Editing an antibody against an OsmC family peroxiredoxin

The target was an OsmC family peroxiredoxin from Actinomycetes, or possibly one domain of it. The binder was an antibody Fv, whose heavy chain (HC) and light chain (LC) are numbered sequentially here.

Target sequence: MSVKPLKVTVTGTSESPTKLAVSVRDFSFVIDEPAMFGGEDAGPNPVEYALASLAGCMNVVIHLVAKEQGVDLRSLRLTVQGELDPSRLMALPTENRAGFEGIELIAEFDSDASTEDLDEVLRLAGLRCPVSDNLGNATPVVVRLAAPAELEETLAAV

Starting design: VH: QVQLEQSGAEVKKPGSSVKVSCKASGPISRSSHISWVRQAPGQGLEWMGRIDPKNGEANYAQKFQGRVTFTADKSTATSYMELRSLKSEDTAVYYCARTEKYEDLYVMLVWGLGTTVTVSS VL: DIVMTQSPLSLPVIPGEPASISCRSSQSLLKGKTTNYLDWYLQKPGQSPQLLIYLAALRFSGVPDRFSGSGSGTDFTLTISRVEAEDVGVYYCLQNLPNYPDTFGGGTKLEIK

Modelled complex:
Amino acid sequence: MSVKPLKVTVTGTSESPTKLAVSVRDFSFVIDEPAMFGGEDAGPNPVEYALASLAGCMNVVIHLVAKEQGVDLRSLRLTVQGELDPSRLMALPTENRAGFEGIELIAEFDSDASTEDLDEVLRLAGLRCPVSDNLGNATPVVVRLAAPAELEETLAAV
Amino acid sequence: QVQLEQSGAEVKKPGSSVKVSCKASGPISRSSHISWVRQAPGQGLEWMGRIDPKNGEANYAQKFQGRVTFTADKSTATSYMELRSLKSEDTAVYYCARTEKYEDLYVMLVWGLGTTVTVSS
Amino acid sequence: DIVMTQSPLSLPVIPGEPASISCRSSQSLLKGKTTNYLDWYLQKPGQSPQLLIYLAALRFSGVPDRFSGSGSGTDFTLTISRVEAEDVGVYYCLQNLPNYPDTFGGGTKLEIK
Repeated sequence: MSVKPLKVTVTGTSESPTKLAVSVRDFSFVIDEPAMFGGEDAGPNPVEYALASLAGCMNVVIHLVAKEQGVDLRSLRLTVQGELDPSRLMALPTENRAGFEGIELIAEFDSDASTEDLDEVLRLAGLRCPVSDNLGNATPVVVRLAAPAELEETLAAV
Repeated sequence: QVQLEQSGAEVKKPGSSVKVSCKASGPISRSSHISWVRQAPGQGLEWMGRIDPKNGEANYAQKFQGRVTFTADKSTATSYMELRSLKSEDTAVYYCARTEKYEDLYVMLVWGLGTTVTVSS
Repeated sequence: DIVMTQSPLSLPVIPGEPASISCRSSQSLLKGKTTNYLDWYLQKPGQSPQLLIYLAALRFSGVPDRFSGSGSGTDFTLTISRVEAEDVGVYYCLQNLPNYPDTFGGGTKLEIK
């Protein structure tokens, strides 16, 4: 028996220079910018969604690992934060990279487990989490124009 | 986008109070706050404080602590600044400003036209 | 309170020439590695103040690119690369460092010679 790759597809339609209407499966949501960044504040911004994806993925993997390790979690609260220099984005002089300098995830557990056991759950979860892996390691990102055949499929569906 | 409509000019006697209104028109962001800034004749800008209209929590500059109260009425999109025990030194133009919050940053993006308060005997 | 000192108090300029306005704070406005809590405002004659620059260097939407902010820590500069007649007014810096009351500089009046 072979394991098939899981394909994940997200589509977005621009509604303004900052606002993107996103569809995934039967879900829809908006990515935007706050007003001070020139947006309409109609949803969280792109870097907030990047951090939120890490929080969401780690929540899943922490619970999986905790169950495997026999650790009972009554509740879990996650805080994810990072600092970035917007200068490169704004075409201002900088020696800093465009992205976060680093990202920190802070877990608050309600559990009778020891600190050592909870640290081990976090360590194993970080190793198994797909989003943590993508953010902590280089992942090839290919950016291209749609091919003519792909454009024809989109037009036929309208 | 959002415009701020302030109440009209006031002439007050020393020892009295004044209450200035600031009504927002148009869409209001979830992160919006209202700041209050005054400017005495021929002088610079002086920050008085800010309020979160969603929960009524306010922060005041030390100079005004105990003399000023900010309030907000969400149903009318109107915020208020009340300054008590007026002195001639309180003669100024009083501005409200729509303030956007992002993390711990507060930025005054849109300003009202100002309300002139004159304190004289 | 954090004291903000602007210079010069008055700045006469010739249209088309550059201008620079200095702002110094009594303590560092830098938090973390990159975030300077310093904004710039312009008050044109007879008008309310308007935002120009936030976080020391970021232009607010609609502000012409002839306006730029620079500096870090305690020393900040607003630069106008080519002054136009509509740029006349009083320029204020503002610090908004977390956990401190906001404070304005004393203002710099930009005038046409």

The site lay mostly on loops. It included a hydrophobic stretch from P34 to F37, nearby polar residues D41, N45 and E48, and a region around E83, D85, P86 and E101. Residues without an HC or LC label belong to the target. All structures were modeled, and every verdict on binding is a prediction drawn from them, not a measurement.

The first candidate carried LC K33->R in CDR-L1, where lysine made a backbone hydrogen bond to E83. The edit was predicted to be tolerated, without benefit, and was not kept. Arginine preserved that bond, which needs no particular side chain, and added a salt bridge to E101 that brought no evident gain.

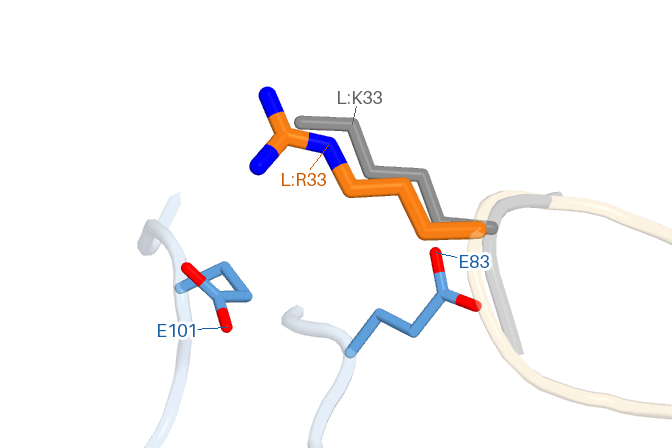
LC K33->R beside E83 and E101, with the old side chain gray, the new one orange and target residues blue. Dashes in these pictures mark polar contacts in a single prediction; a bond that most other predictions lack is treated as absent in the text.

Next came HC R30->K in CDR-H1 with LC F60->V in CDR-L2. The arginine had grazed D41, and the phenylalanine had brushed A35 and M36. This candidate scored level with the starting design, which stayed. Neither replacement held a steady contact, and HC L109 lost its packing on M36, suggesting that these contacts contributed little.

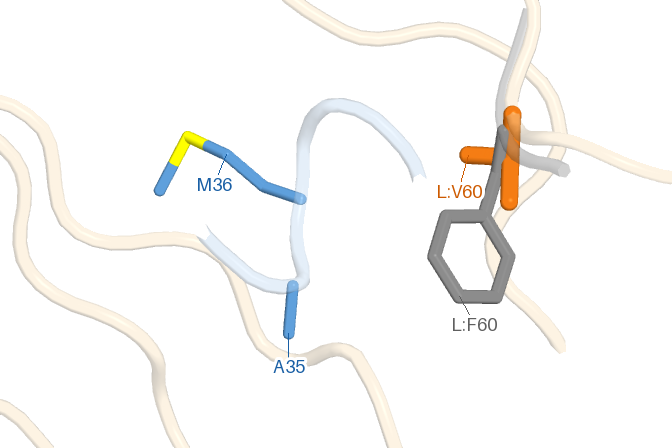
LC F60->V near A35 and M36.

LC L58->V altered a CDR-L2 leucine that rested on P86. Predicted affinity decreased. Valine only skimmed M90 and L92, and was probably too short to cover the proline ring.

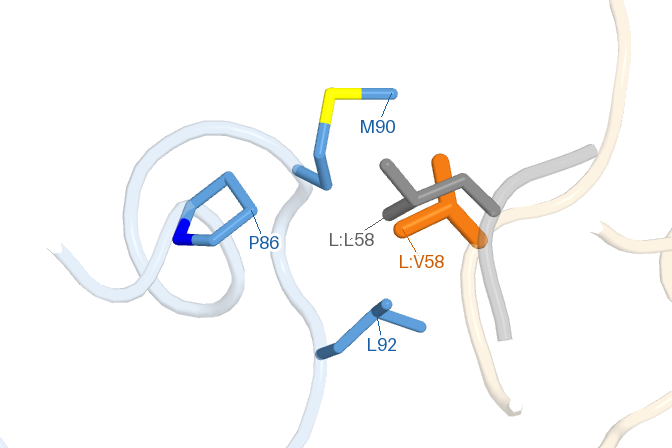
LC L58->V with P86, M90 and L92.

HC Y102->D was paired with LC Y54->R. The CDR-H3 tyrosine had packed against P34, M36, F37 and E48 and hydrogen-bonded to N45 and E48. The LC framework tyrosine had lain against M36 and F37, bonding to the M36 backbone. The pair was predicted to be severely damaging, and no reliable binding arrangement emerged. Charges had replaced rings on a hydrophobic patch, and aspartate might also have repelled E48, but the two effects could not be separated.

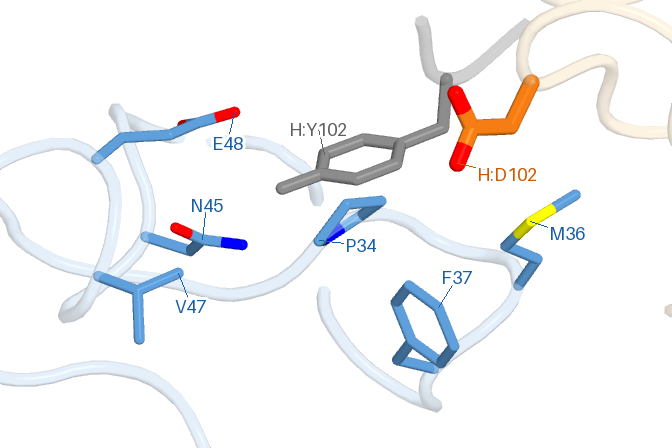
HC Y102->D among P34, M36, F37, N45 and E48.

HC R30->I changed the arginine at the edge of D41. This was computed to be unfavorable. Isoleucine touched D41 just as lightly, so the contacts did not explain the decline.

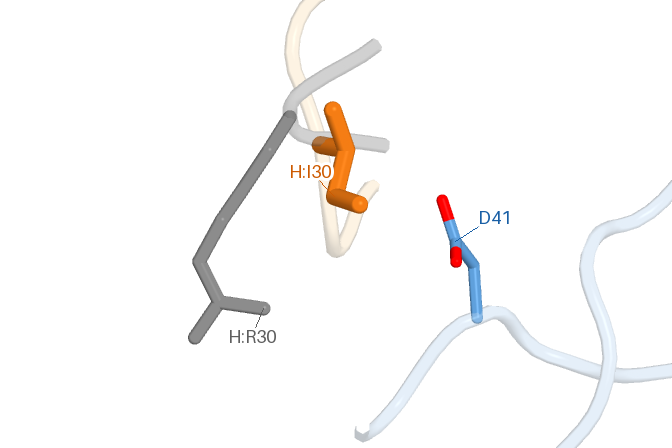
HC R30->I next to D41.

LC L58->S returned to the leucine on P86. Predicted affinity decreased sharply, and the antibody could not be placed with confidence. With valine worse and small, polar serine much worse, this position appeared to need hydrophobic reach.

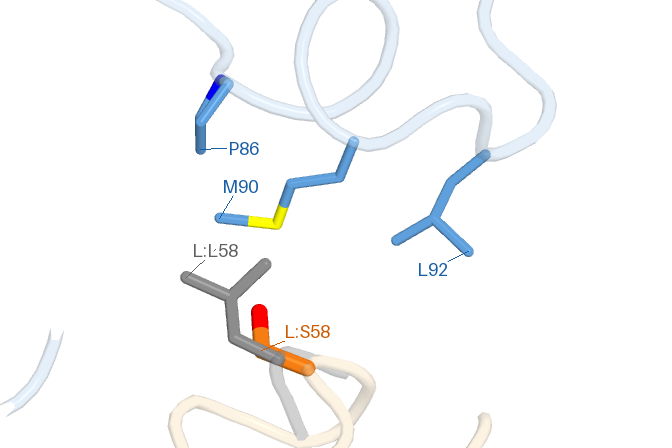
LC L58->S with P86, M90 and L92.

The next candidate combined HC L105->I, at a CDR-H3 residue packed against M36, with LC F60->W, at the ring bordering A35 and M36. It scored above the starting design and became the best design so far, carrying both edits forward. Isoleucine still packed on M36, tryptophan remained marginal, and HC L109 lost its M36 packing. A subtly better fit around the methionine was possible, but the contacts showed no clear cause.

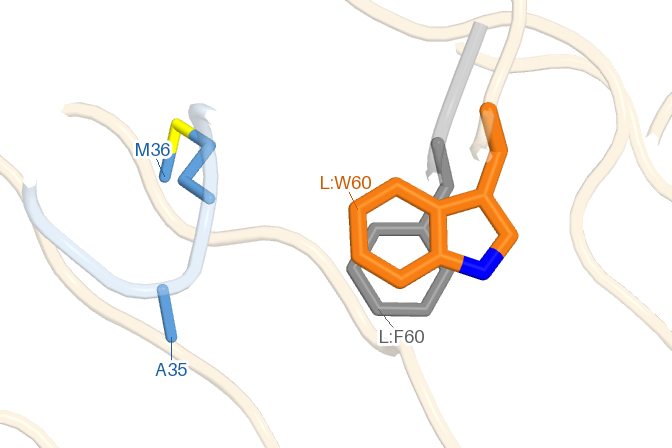
LC F60->W beside A35 and M36.

HC E100->W replaced a CDR-H3 glutamate lying against A35, while LC W60->Y changed the ring just brushing A35 and M36. Together they were computed to be highly unfavorable, leaving no trustworthy model of the complex. Tryptophan may have been too bulky beside the target loop, although neither edit was tried alone.

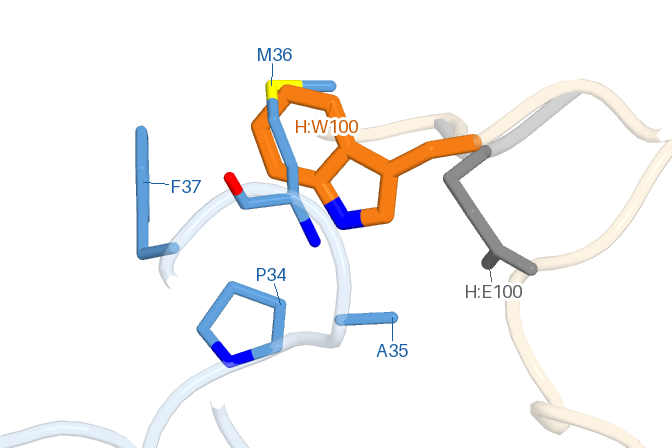
HC E100->W laid onto the earlier design's pose, near P34, A35, M36 and F37.

LC T35->E edited a CDR-L1 threonine in faint contact with E83. The candidate scored below the best design so far. Glutamate found no stable partner, and its charge was plausibly unwelcome near E83 and D85.

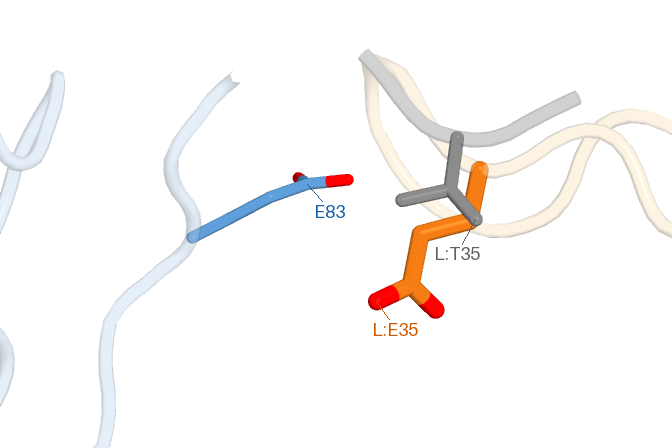
LC T35->E near E83.

LC T34->V came with LC W60->F. The threonine had hydrogen-bonded to E83 and the L84 backbone and packed on L84 and D85, while the tryptophan had skirted A35 and M36. Predicted affinity was essentially unchanged, and neither edit was kept. Valine retained the backbone bond to E83 and packed on E83 and D85, while phenylalanine made no lasting contact. The threonine hydroxyl therefore seemed dispensable.

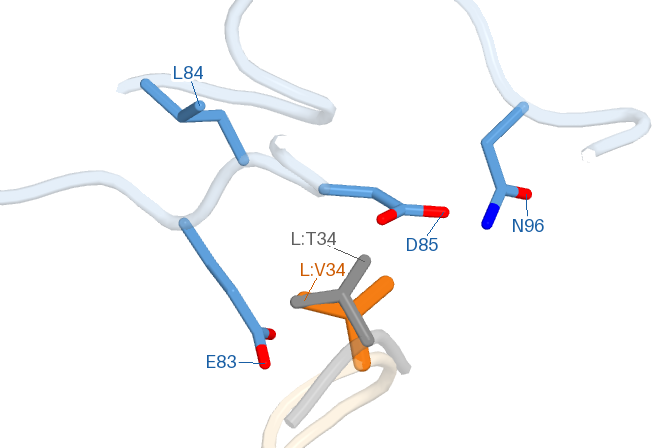
LC T34->V with E83, L84, D85 and N96.

HC Y102->K and LC Y54->I replaced both tyrosines that covered M36 and F37. The candidate scored far below the best design so far and had no dependable binding mode. Lysine could in principle pair with E48, and isoleucine is hydrophobic, but neither offers a flat ring tipped with a hydroxyl, which may be what this patch required.

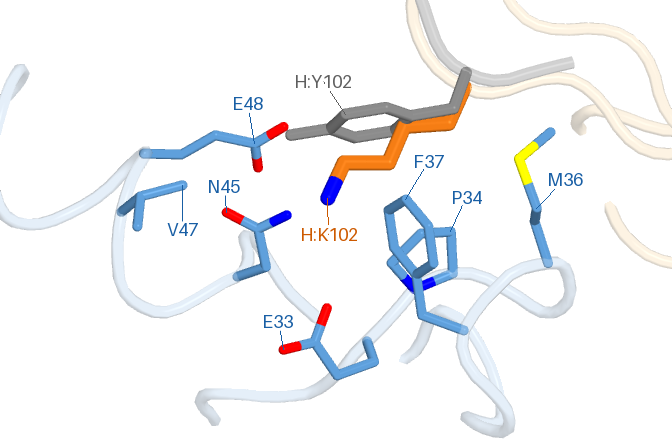
HC Y102->K laid onto the earlier design's pose, among P34, M36, F37, N45 and E48.

Another candidate brought together HC S29->T, HC R30->P and LC T34->F. The serine, initially bonded to D41, now had no steady contact, the arginine grazed D41, and the threonine bonded and packed along E83 to D85. Predicted affinity increased, and all three edits entered the best design so far. HC T29 packed on D41, which HC P30 touched lightly. LC F34 kept the backbone bond to E83 and spread across E83, L84, D85, N96 and E101. Broader packing, or a CDR-H1 stiffened by proline, could have helped, but no edit was isolated.

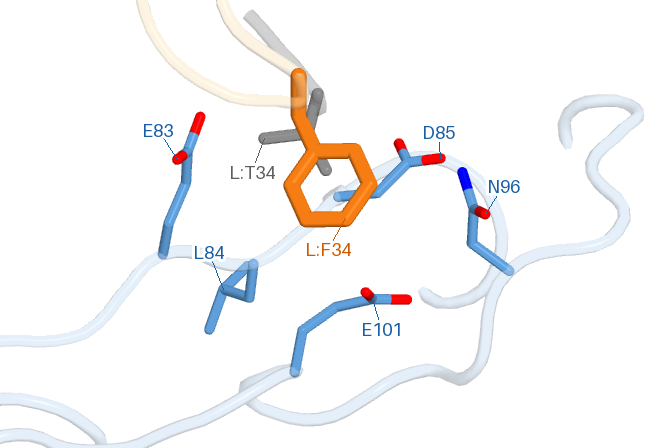
LC T34->F against E83, L84, D85, N96 and E101.

LC T35->V was tried with LC Y54->V, changing the threonine near E83 and the tyrosine that packed on M36 and F37 and bonded to the M36 backbone. The combination was predicted to be damaging. Neither valine engaged the target steadily, and LC F34 lost its backbone bond to E83. Losing the tyrosine's contacts was a likely cause, though disturbance of CDR-L1 may have contributed.

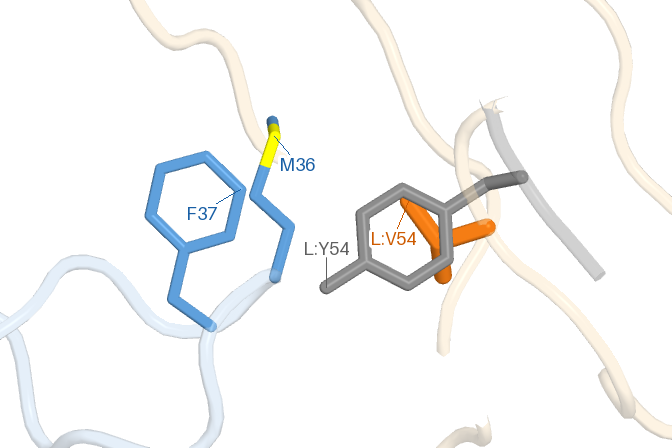
LC Y54->V beside M36 and F37.

HC E100->I, HC Y102->K and LC K33->Y then arrived together. The glutamate had rested on A35, and the tyrosine had reached from the hydrophobic stretch to N45 and E48. The lysine had bonded to E83 through its backbone and by now formed a salt bridge with E101. Predicted affinity decreased steeply, with no convincing placement of the antibody. Every candidate lacking HC Y102 had fared this way, pointing to its importance, though each carried other edits.

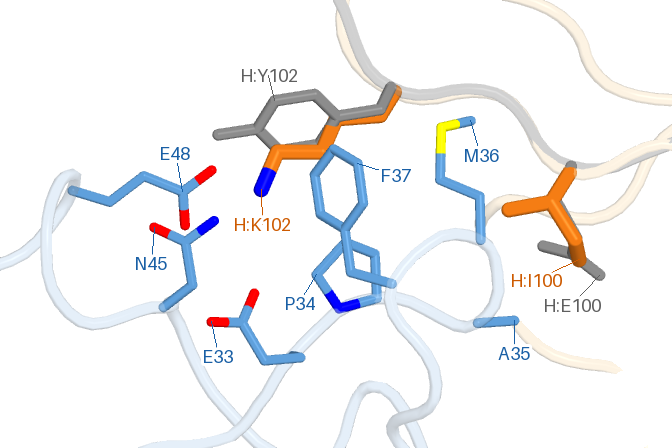
HC Y102->K and HC E100->I laid onto the earlier design's pose, near A35, M36, F37, N45 and E48.

HC E100->D shortened the acidic side chain resting on A35. The edit was predicted to be advantageous and was kept. Aspartate hydrogen-bonded to the backbone of A35 and M36 and packed on both, while HC S31 gained a backbone bond to D41. The shorter chain probably positioned its carboxylate to meet the loop's amide groups, outweighing the nearby like charge of D41.

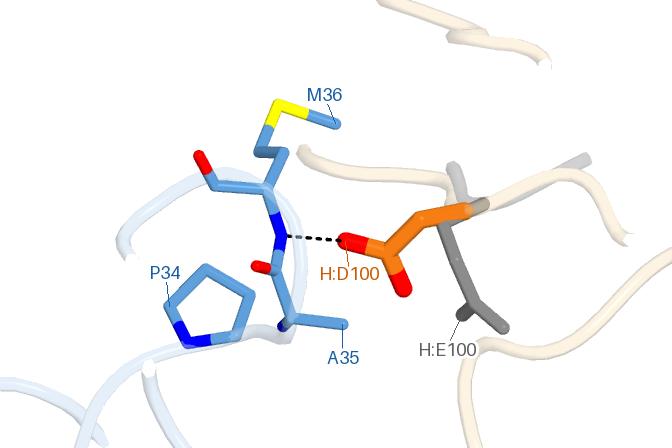
HC E100->D with P34, A35 and M36.

This last candidate was the best overall, scoring far above the start in predicted affinity, with a confidently modeled interface. It carried HC S29->T, R30->P, E100->D and L105->I, with LC T34->F and F60->W.

Final design: VH: QVQLEQSGAEVKKPGSSVKVSCKASGPITPSSHISWVRQAPGQGLEWMGRIDPKNGEANYAQKFQGRVTFTADKSTATSYMELRSLKSEDTAVYYCARTDKYEDIYVMLVWGLGTTVTVSS VL: DIVMTQSPLSLPVIPGEPASISCRSSQSLLKGKFTNYLDWYLQKPGQSPQLLIYLAALRWSGVPDRFSGSGSGTDFTLTISRVEAEDVGVYYCLQNLPNYPDTFGGGTKLEIK

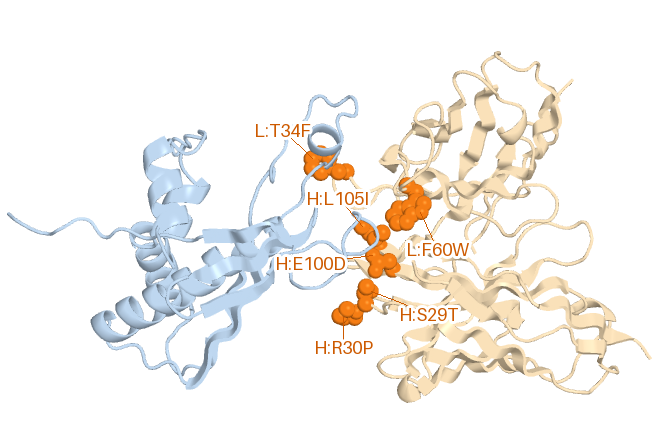
The final complex, with the target pale blue, the binder pale orange and side chains differing from the start as orange spheres.

The predictions favored a binder that enclosed the hydrophobic stretch around M36. Tyrosines at HC 102 and LC 54 supplied both rings and hydrogen bonds, supported by nonpolar HC I105, V107 and L109 and LC W60. HC 100 did best with a short acid facing the target backbone, and LC 58 with a leucine long enough to reach P86. Around the edges, the favored design met D41 with HC T29, P30 and S31, and the E83 region with a broad ring at LC 34 and a positive side chain at LC 33.

The predictions argued against shrinking LC 58, putting an acid at LC 35 or isoleucine at HC 30, and against combinations that removed either tyrosine or placed a bulky hydrophobic residue at HC 100. On this acidic site, they rewarded close fit and backbone hydrogen bonding more clearly than added charge pairing.